A nanobody against an exonuclease V subunit, swap by swap

The surface this nanobody covered, on an exonuclease V subunit from Gammaproteobacteria, was built from a short strand, helical stretches and neighboring loops. It offered exposed backbone groups, polar side chains and small nonpolar patches.

Target sequence: MAQDLIPRLDIEAVGVGEAAEALTMTPHHFPRGASPGTFLHSLFEELDFTQPVNPQWVQEKLELSGFETRWEPMLTRWLDSVLHVALNETGVSLSMLTEREKQVEMEFYLPIVQPLTAGELDALIRRYDPLSAGCPALDFMQVRGMLKGFIDLVFRYEGRYYLLDYKSNWLGEDSAAYTQTAMAAAMQAHRYDLQYQLYTLALHRYLRHRMTNYDYERHFGGVIYLFLRGVDSERPQQGIFTTRPAAALINQLDDMFAGEMSEVAQ

Starting nanobody, numbered sequentially along the chain: QVQLVESGGGLVQAGGSLRLSCAASGSIGIILIMGWYRQAPGKQRDFLAVISIGGGTNYADSVKGRFTISRDNAKNTAYLQMNSLKVEDTAVYYCAALLSGYINYDYWGQGTQVTVSS

A model of the two together, with the target as the first chain:
């Protein structure tokens, strides 16, 4: 095995410090934490998805962010493979998206007109979303005012809009660890179900405002979570978690945030 | 192509027990989560219990201690054991499942009637 310091015929001949050569150069072994996560995310914010990944640019990004440039060959190949993986059954890949078809870092604003408790929100989403029903309880007191945030990527393909989120979560030593089961557990543990439900509401409101004859079932294609370290073009659905919230859930979240649900429920 | 079929509903006296089954059939991949819901006449559908493929469970407060969810992954089947039944447990009981696919999608059964008589 290339990570063994010997036996024999594989790695024992190394002249570089054995510790330095023990690290396998894969996305799974790229440094972990907030700073490396921000770095990986920034690559997708800046890339032209339609062009080959430029190795010199990758090297410059590594240097400016304080990472070793020996990562460049792996990152260049990996970024290219992520850009070309089929994201869902339509066959769409990031590499097919021009500037006209996408919005990077889409800012959204969700006013909460009346005080909203964790219990009210959690009960609603558990009623409609089996993934949410298995999550730990939401644990905030009350919120009112404004939720503001950014959707990593919104894109249009064949008349439907998608939202996509990049995740740098480490689920294991190689892409085999990034199964649908493991990703679902990570979604639940971090309450990413709430994240995609709120992002979907934000996009729903945006599209309803901008489009004549907007229809959720016709124009919303779903949610895509890319677990970046685990994306593998040769293992379908590894590192890619997709879902699509029920329209009924989004409609009731819309009413709840506008204050109408609490008045009707009384 | 995917179908969830509930069975085991019927009439039972208060204090009694009943076991519901939900079998998934069709072009089934991995079933990430299976769950049970119910809807009484004139009310919204209520969450009861879910079980993940790994065996983790979650229950609504109203049924904790009386209802137990389980699953047989080899048979793609979930079960709901209902003990100490009350008249207010009368409802149509629905199975739901989150299936893995190019889009992870939830499917719902047609429901089975449970009637608890006093």
């Amino acid at each position: 095995m290339a990570q063994d310091l010997i036996p024999r015929l594989d790695i024992e001949a190394v002249g570089v410090g054995e510790a330095a050569e023990a690290l396998t150069m894969t996305p799974h072994h790229f440094p972990r934490g907030a700073s490396p996560g921000t770095f990986l995310h920034s690559l997708f914010e800046e890339l032209d998805f339609t062009q080959p990944v430029n190795p010199q640019w990758v090297q410059e990004k590594l240097e400016l962010s304080g990472f070793e440039t020996r990562w460049e060959p792996m990152l260049t190949r990996w970024l290219d493979s992520v850009l070309h993986v089929a994201l869902n059954e339509t066959g769409v890949s990031l590499s097919m998206l021009t500037e006209r078809e996408k919005q990077v870092e889409m800012e959204f604003y969700l006013p909460i007109v009346q005080p909203l408790t964790a219990g009210e929100l959690d009960a609603l989403i558990r009623r409609y979303d089996p993934l949410s029903a298995g999550c730990p309880a939401l644990d905030f007191m009350q919120v009112r005012g404004m939720l503001k945030g950014f959707i990593d990527l919104v894109f249009r393909y064949e008349g439907r809009y998608y939202l996509l989120d990049y995740k740098s979560n480490w689920l294991g030593e190689d892409s085999a660890a990034y199964t649908q089961t493991a990703m679902a557990a990570a979604m639940q543990a971090h309450r990413y179900d709430l994240q995609y439900q709120l992002y979907t509401l934000a996009l729903h409101r945006y599209l309803r405002h901008r489009m004549t004859n907007y229809d959720y079932e016709r124009h919303f294609g779903g949610v895509i979570y890319l677990f970046l370290r685990g994306v593998d073009s040769e293992r379908p659905q590894q590192g890619i978690f997709t879902t699509r919230p029920a329209a009924a859930l989004i409609n009731q979240l819309d009413d709840m945030f506008a204050g109408e649900m609490s008045e009707v429920a009384q | 192509q995917v179908q969830l079929v509930e069975s085991g509903g019927g009439l039972v006296q208060a204090g009694g027990s009943l076991r519901l089954s939900c079998a998934a059939s069709g072009s089934i991949g991995i079933i990430l989560i299976m769950g049970w819901y119910r809807q009484a006449p004139g009310k919204q559908r209520d969450f009861l219990a879910v079980i993940s493929i790994g065996g983790g469970t979650n229950y609504a407060d109203s049924v904790k201690g009386r209802f137990t969810i389980s699953r047989d992954n080899a048979k793609n089947t979930a079960y709901l054991q209902m003990n100490s039944l009350k008249v207010e447990d009368t409802a149509v009981y629905y199975c739901a499942a989150l299936l893995s696919g190019y889009i992870n999608y939830d499917y719902w059964g047609q429901g089975t009637q449970v009637t608890v008589s006093s």

The nanobody's CDR3 loop lay along target strand residues F241 to T243 and reached target N88 and E89. CDR1 and CDR2 met target Q180 and T181 and, together with the framework, covered the stretch from target R126 to A133.

All structures and changes in binding described here came from computation, not experiment. Each trial swapped nanobody residues in the parent, the best design up to that point, and was judged against it.

Trial 1 made L32→A/S100→R. In CDR1, L32 had rested against target Q180 and T181, while S100 in CDR3 also touched Q180. The pair ranked far worse, and the prediction gave no reliable placement for the binder. Shortening the leucine may have removed useful packing, or arginine may have crowded Q180, but the effects could not be separated.

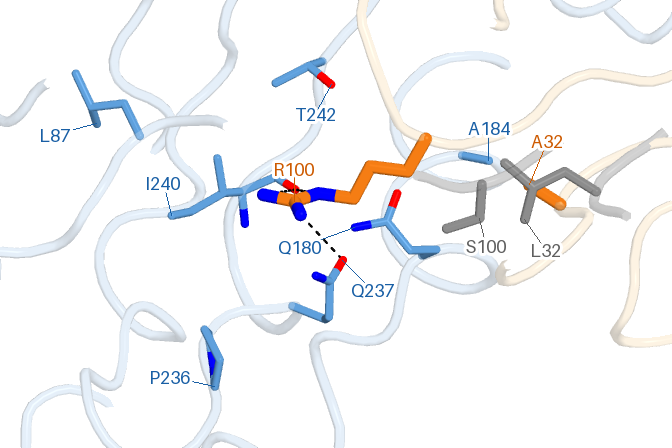
L32→A/S100→R is shown near target Q180, A184 and T242, with old side chains in gray, new ones in orange and target residues in blue. Throughout, dashed lines are the polar contacts of just the one model drawn; the text goes by what most predictions agree on, which may be fewer bonds.

Trial 2 combined A96→M/G101→N in CDR3. A96 had only grazed target P130, and G101 had grazed target Q237 and T242. Computed binding went down. M96 made fuller contact with P130 and N101 still brushed Q237, but binder I33 lost P130 and binder N104 lost a backbone hydrogen bond to target T243. Either larger residue might have displaced its neighbors.

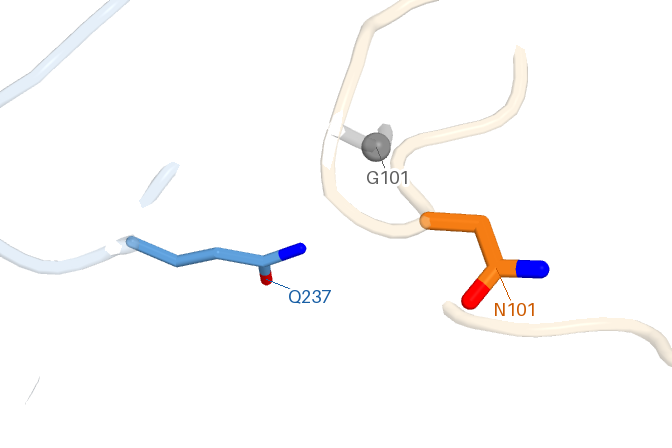
G101→N is shown beside target Q237.

Trial 3 made G56→N/Y102→W. G56 in CDR2 had no lasting contact with the target, while Y102 in CDR3 lay against target N88 and E89 and hydrogen-bonded through its backbone to target T242. The pair came out ahead in the prediction and became the parent. W102 kept those contacts and added target A86, P236 and Q237, and binder W108 gained contact with target P130. The broader ring plausibly bridged the target loops better. N56 remained clear of the target, though a contribution from it could not be excluded.

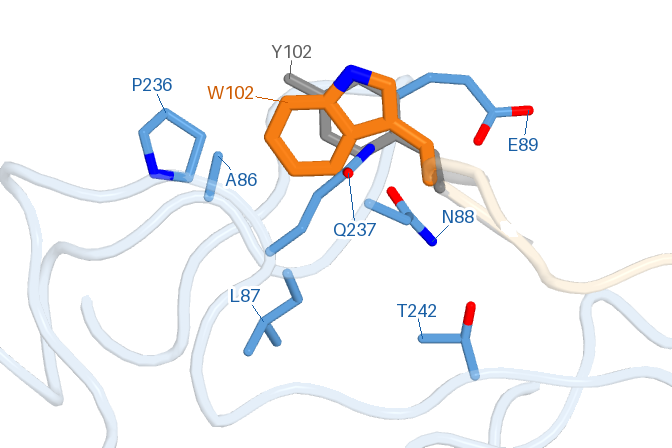
Y102→W is shown among target A86, N88, E89, P236, Q237 and T242.

Trial 4 was N104→S in CDR3. The asparagine had touched target F241 and formed hydrogen bonds with target Q180 and T242, plus one from its backbone to T243. The modelled interaction got much weaker. Serine kept the bonds to T242 but lost the rest. It was probably too short to link the strand to Q180 as the asparagine amide had.

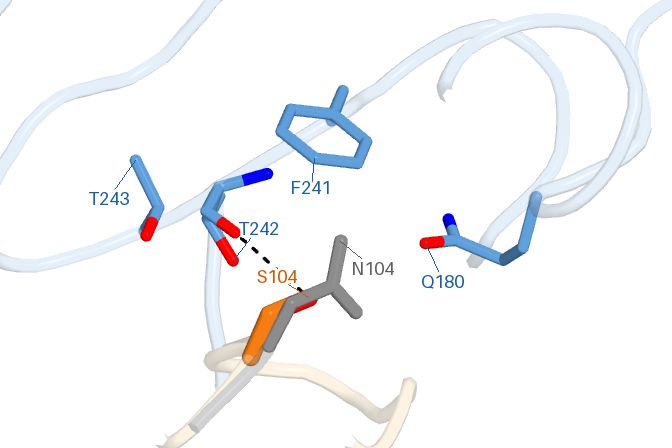
N104→S is shown with target Q180, F241, T242 and T243.

Trial 5 paired L98→M/G101→K, both in CDR3. L98 had sat against target L131, and G101 had lightly touched target Q237. This design ranked worse. M98 still met L131 and the backbone of K101 bonded to Q237, while binder W108 lost target P130. Flexible methionine may have fitted less snugly than leucine, or the loop may have needed glycine's freedom to bend.

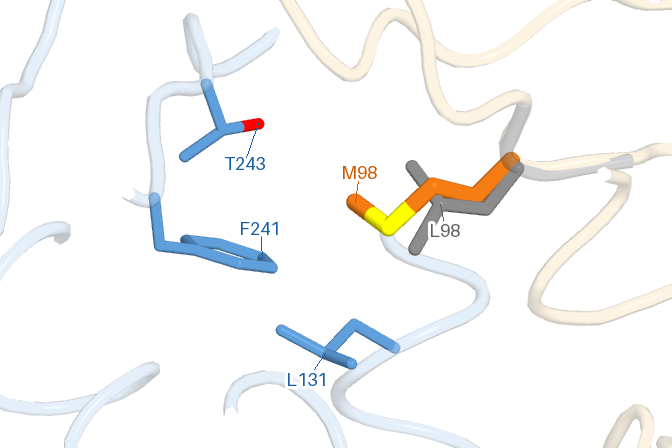
L98→M is shown near target L131, F241 and T243.

Trial 6 tested L32→F alone, replacing the leucine that lay against target Q180 and T181. The swap was predicted to diminish binding sharply. No dependable bound arrangement emerged, so there were no new contacts to interpret. A rigid ring may have been too bulky against this helix.

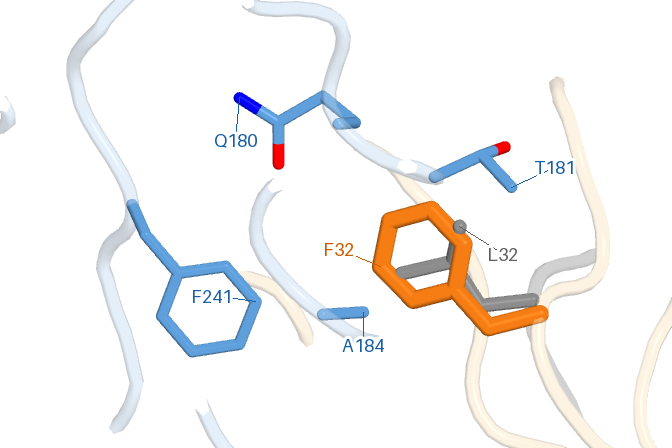
L32→F is shown with target Q180, T181, A184 and F241.

Trial 7 made W102→S. The tryptophan had spanned target A86, N88, E89, P236 and Q237, with its backbone bonded to T242. Computed binding fell steeply. Serine merely skimmed E89 and T242, while binder I103 lost target T242 and binder W108 lost target P130. A large ring here seemed both to cover the target loops and to steady CDR3.

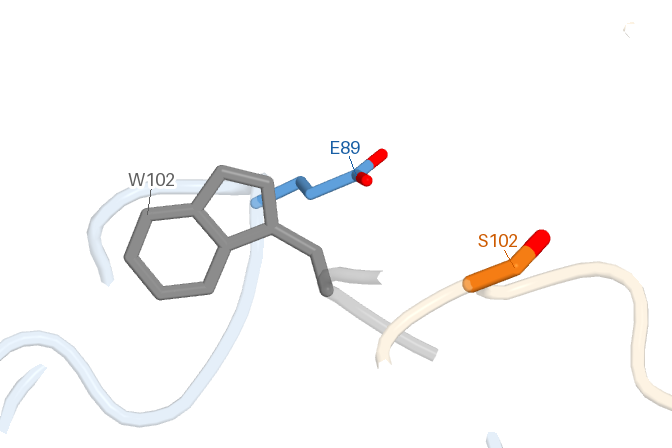
W102→S is shown near target E89, with the old binder laid onto the new pose.

Trial 8 was N58→I in CDR2, where the asparagine had hydrogen-bonded to the backbone of target A133. The design came out far behind in the prediction. Isoleucine touched target G134 instead, and binder W102 lost contact with target Q237. A hydrocarbon side chain cannot hydrogen-bond, so the backbone of A133 was probably left without its partner.

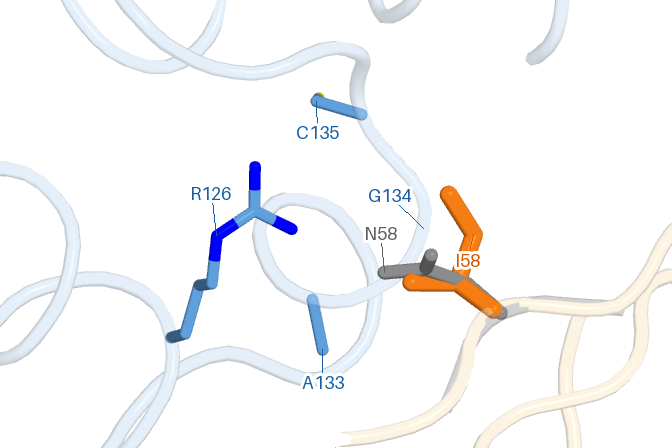
N58→I is shown with target R126, A133, G134 and C135.

Trial 9 made S100→A, changing the serine that touched target Q180. The modelled interaction got stronger, and the swap was carried forward. Alanine touched the same residue, so the contacts did not explain the gain. Serine had shown no hydrogen bond to the target, and removing its hydroxyl may have lowered the cost of shedding water while keeping the side chain small.

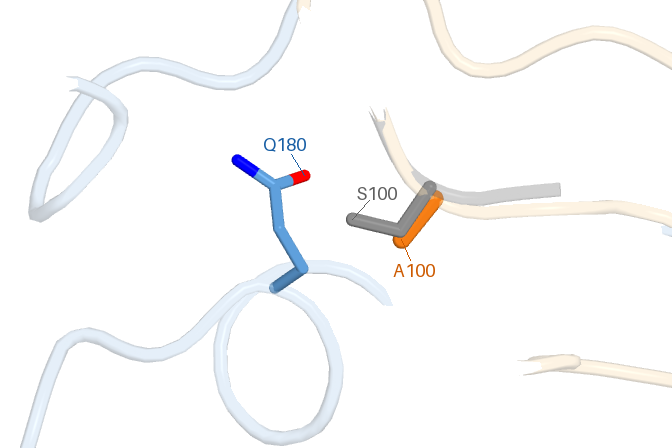
S100→A is shown beside target Q180.

Trial 10 tried V50→I in CDR2, where valine rested on target A133. It ranked far worse. Isoleucine kept A133 and also reached target G134. An added contact is not necessarily favorable, and this close to the target backbone even one more carbon may have caused crowding.

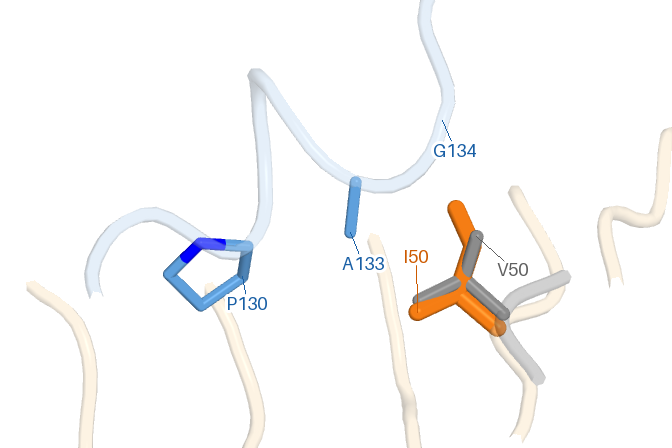
V50→I is shown near target P130, A133 and G134.

Trial 11 made L32→F in the parent that now carried A100, where L32 touched target Q180, T181 and A184. Computed binding went down a long way. This time a bound arrangement was available to inspect, in which F32 met the same residues but binder I53 lost T181. The ring may have pushed its neighbor off the helix, consistent with the earlier suggestion of excess bulk.

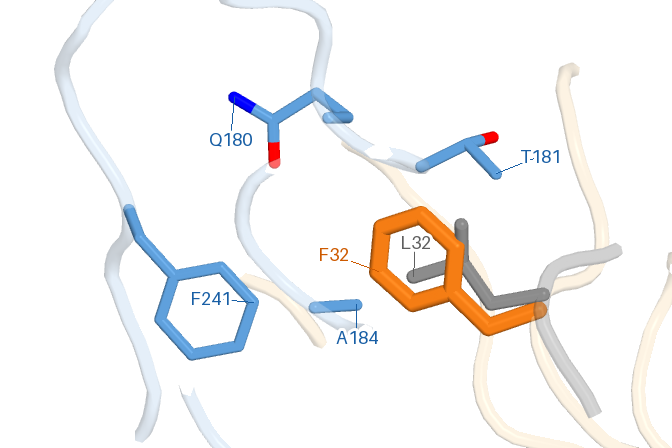
L32→F is shown against target Q180, T181, A184 and F241.

Trial 12 was D106→T in CDR3, where aspartate lay against target P130. The swap was predicted to boost binding and entered the parent. Threonine kept that contact, although binder W102 lost target L87 and binder W108 lost P130. The contacts alone did not account for the gain, but a neutral side chain bearing a methyl group plausibly suited the nonpolar proline ring better than a charged one.

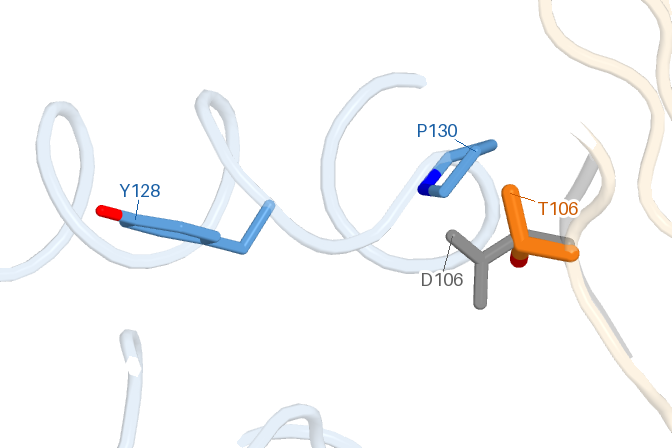
D106→T is shown with target Y128 and P130.

Trial 13 made I53→E in CDR2, replacing an isoleucine that leaned on target T181. The design ranked about the same, and the parent was kept. Glutamate formed a hydrogen bond to T181, which may have just offset the lost packing and the cost of bringing a charge to the interface.

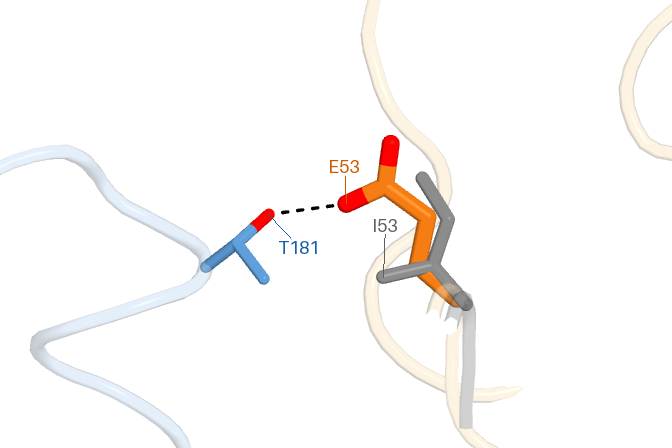
I53→E is shown beside target T181.

Trial 14 combined V50→Q/G101→H. V50 had contacted target A133, and G101 had brushed target Q237. The modelled interaction became far weaker. Q50 touched A133 and G134 and bonded to the backbone of target P130 and G134, while H101 grazed Q237 and T242. Other contacts appeared, including binder Y105 with target R244, but binder L32 lost target T181 and A184, and binder N104 lost target F241. The larger residues may have shifted the binder, though neither could be blamed alone.

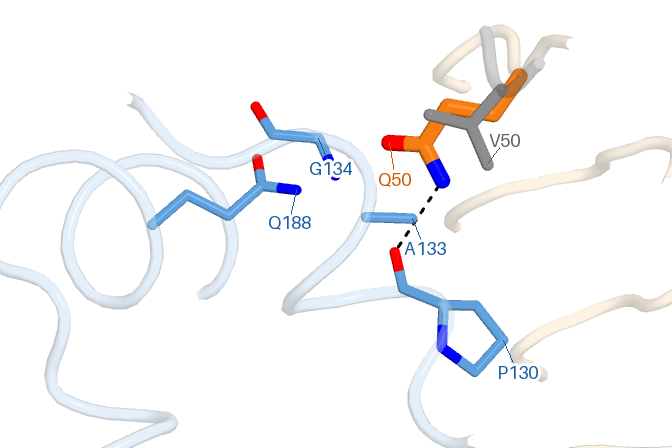
V50→Q is shown with target P130, A133, G134 and Q188.

The best design overall came from trial 12 and carried G56→N/S100→A/Y102→W/D106→T. It ranked far better than the start, and its interface was predicted with confidence.

Final sequence: QVQLVESGGGLVQAGGSLRLSCAASGSIGIILIMGWYRQAPGKQRDFLAVISIGGNTNYADSVKGRFTISRDNAKNTAYLQMNSLKVEDTAVYYCAALLAGWINYTYWGQGTQVTVSS

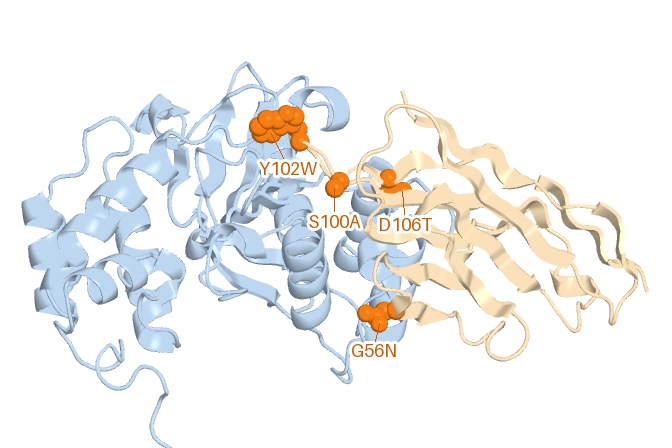
The final complex is shown with the target in pale blue, the binder in pale orange and side chains that differ from the start as orange spheres.

The predictions favored a binder with a large aromatic at 102 spanning the target loops, asparagine at 104 linking target Q180 to the strand at T242, and asparagine at 58 bonding to the backbone of target A133. They favored leucine at 32 against the helix, valine at 50 over A133, alanine at 100 beside Q180, and threonine over aspartate at 106 beside target P130. Binder position 53 accepted either isoleucine or glutamate. Binder Y37, Q44 and R45 held target R126 and R127, and binder I33 and L98 covered target L131, but only L98 among these was varied, and never alone.

The predictions argued against extra bulk at binder positions 32 and 50, a small residue at 102, and loss of the amides at 58 and 104. Glycine at 101 looked safest to keep, although every replacement came with a second swap. Across this surface, a close fit appeared to matter more than simply adding contacts.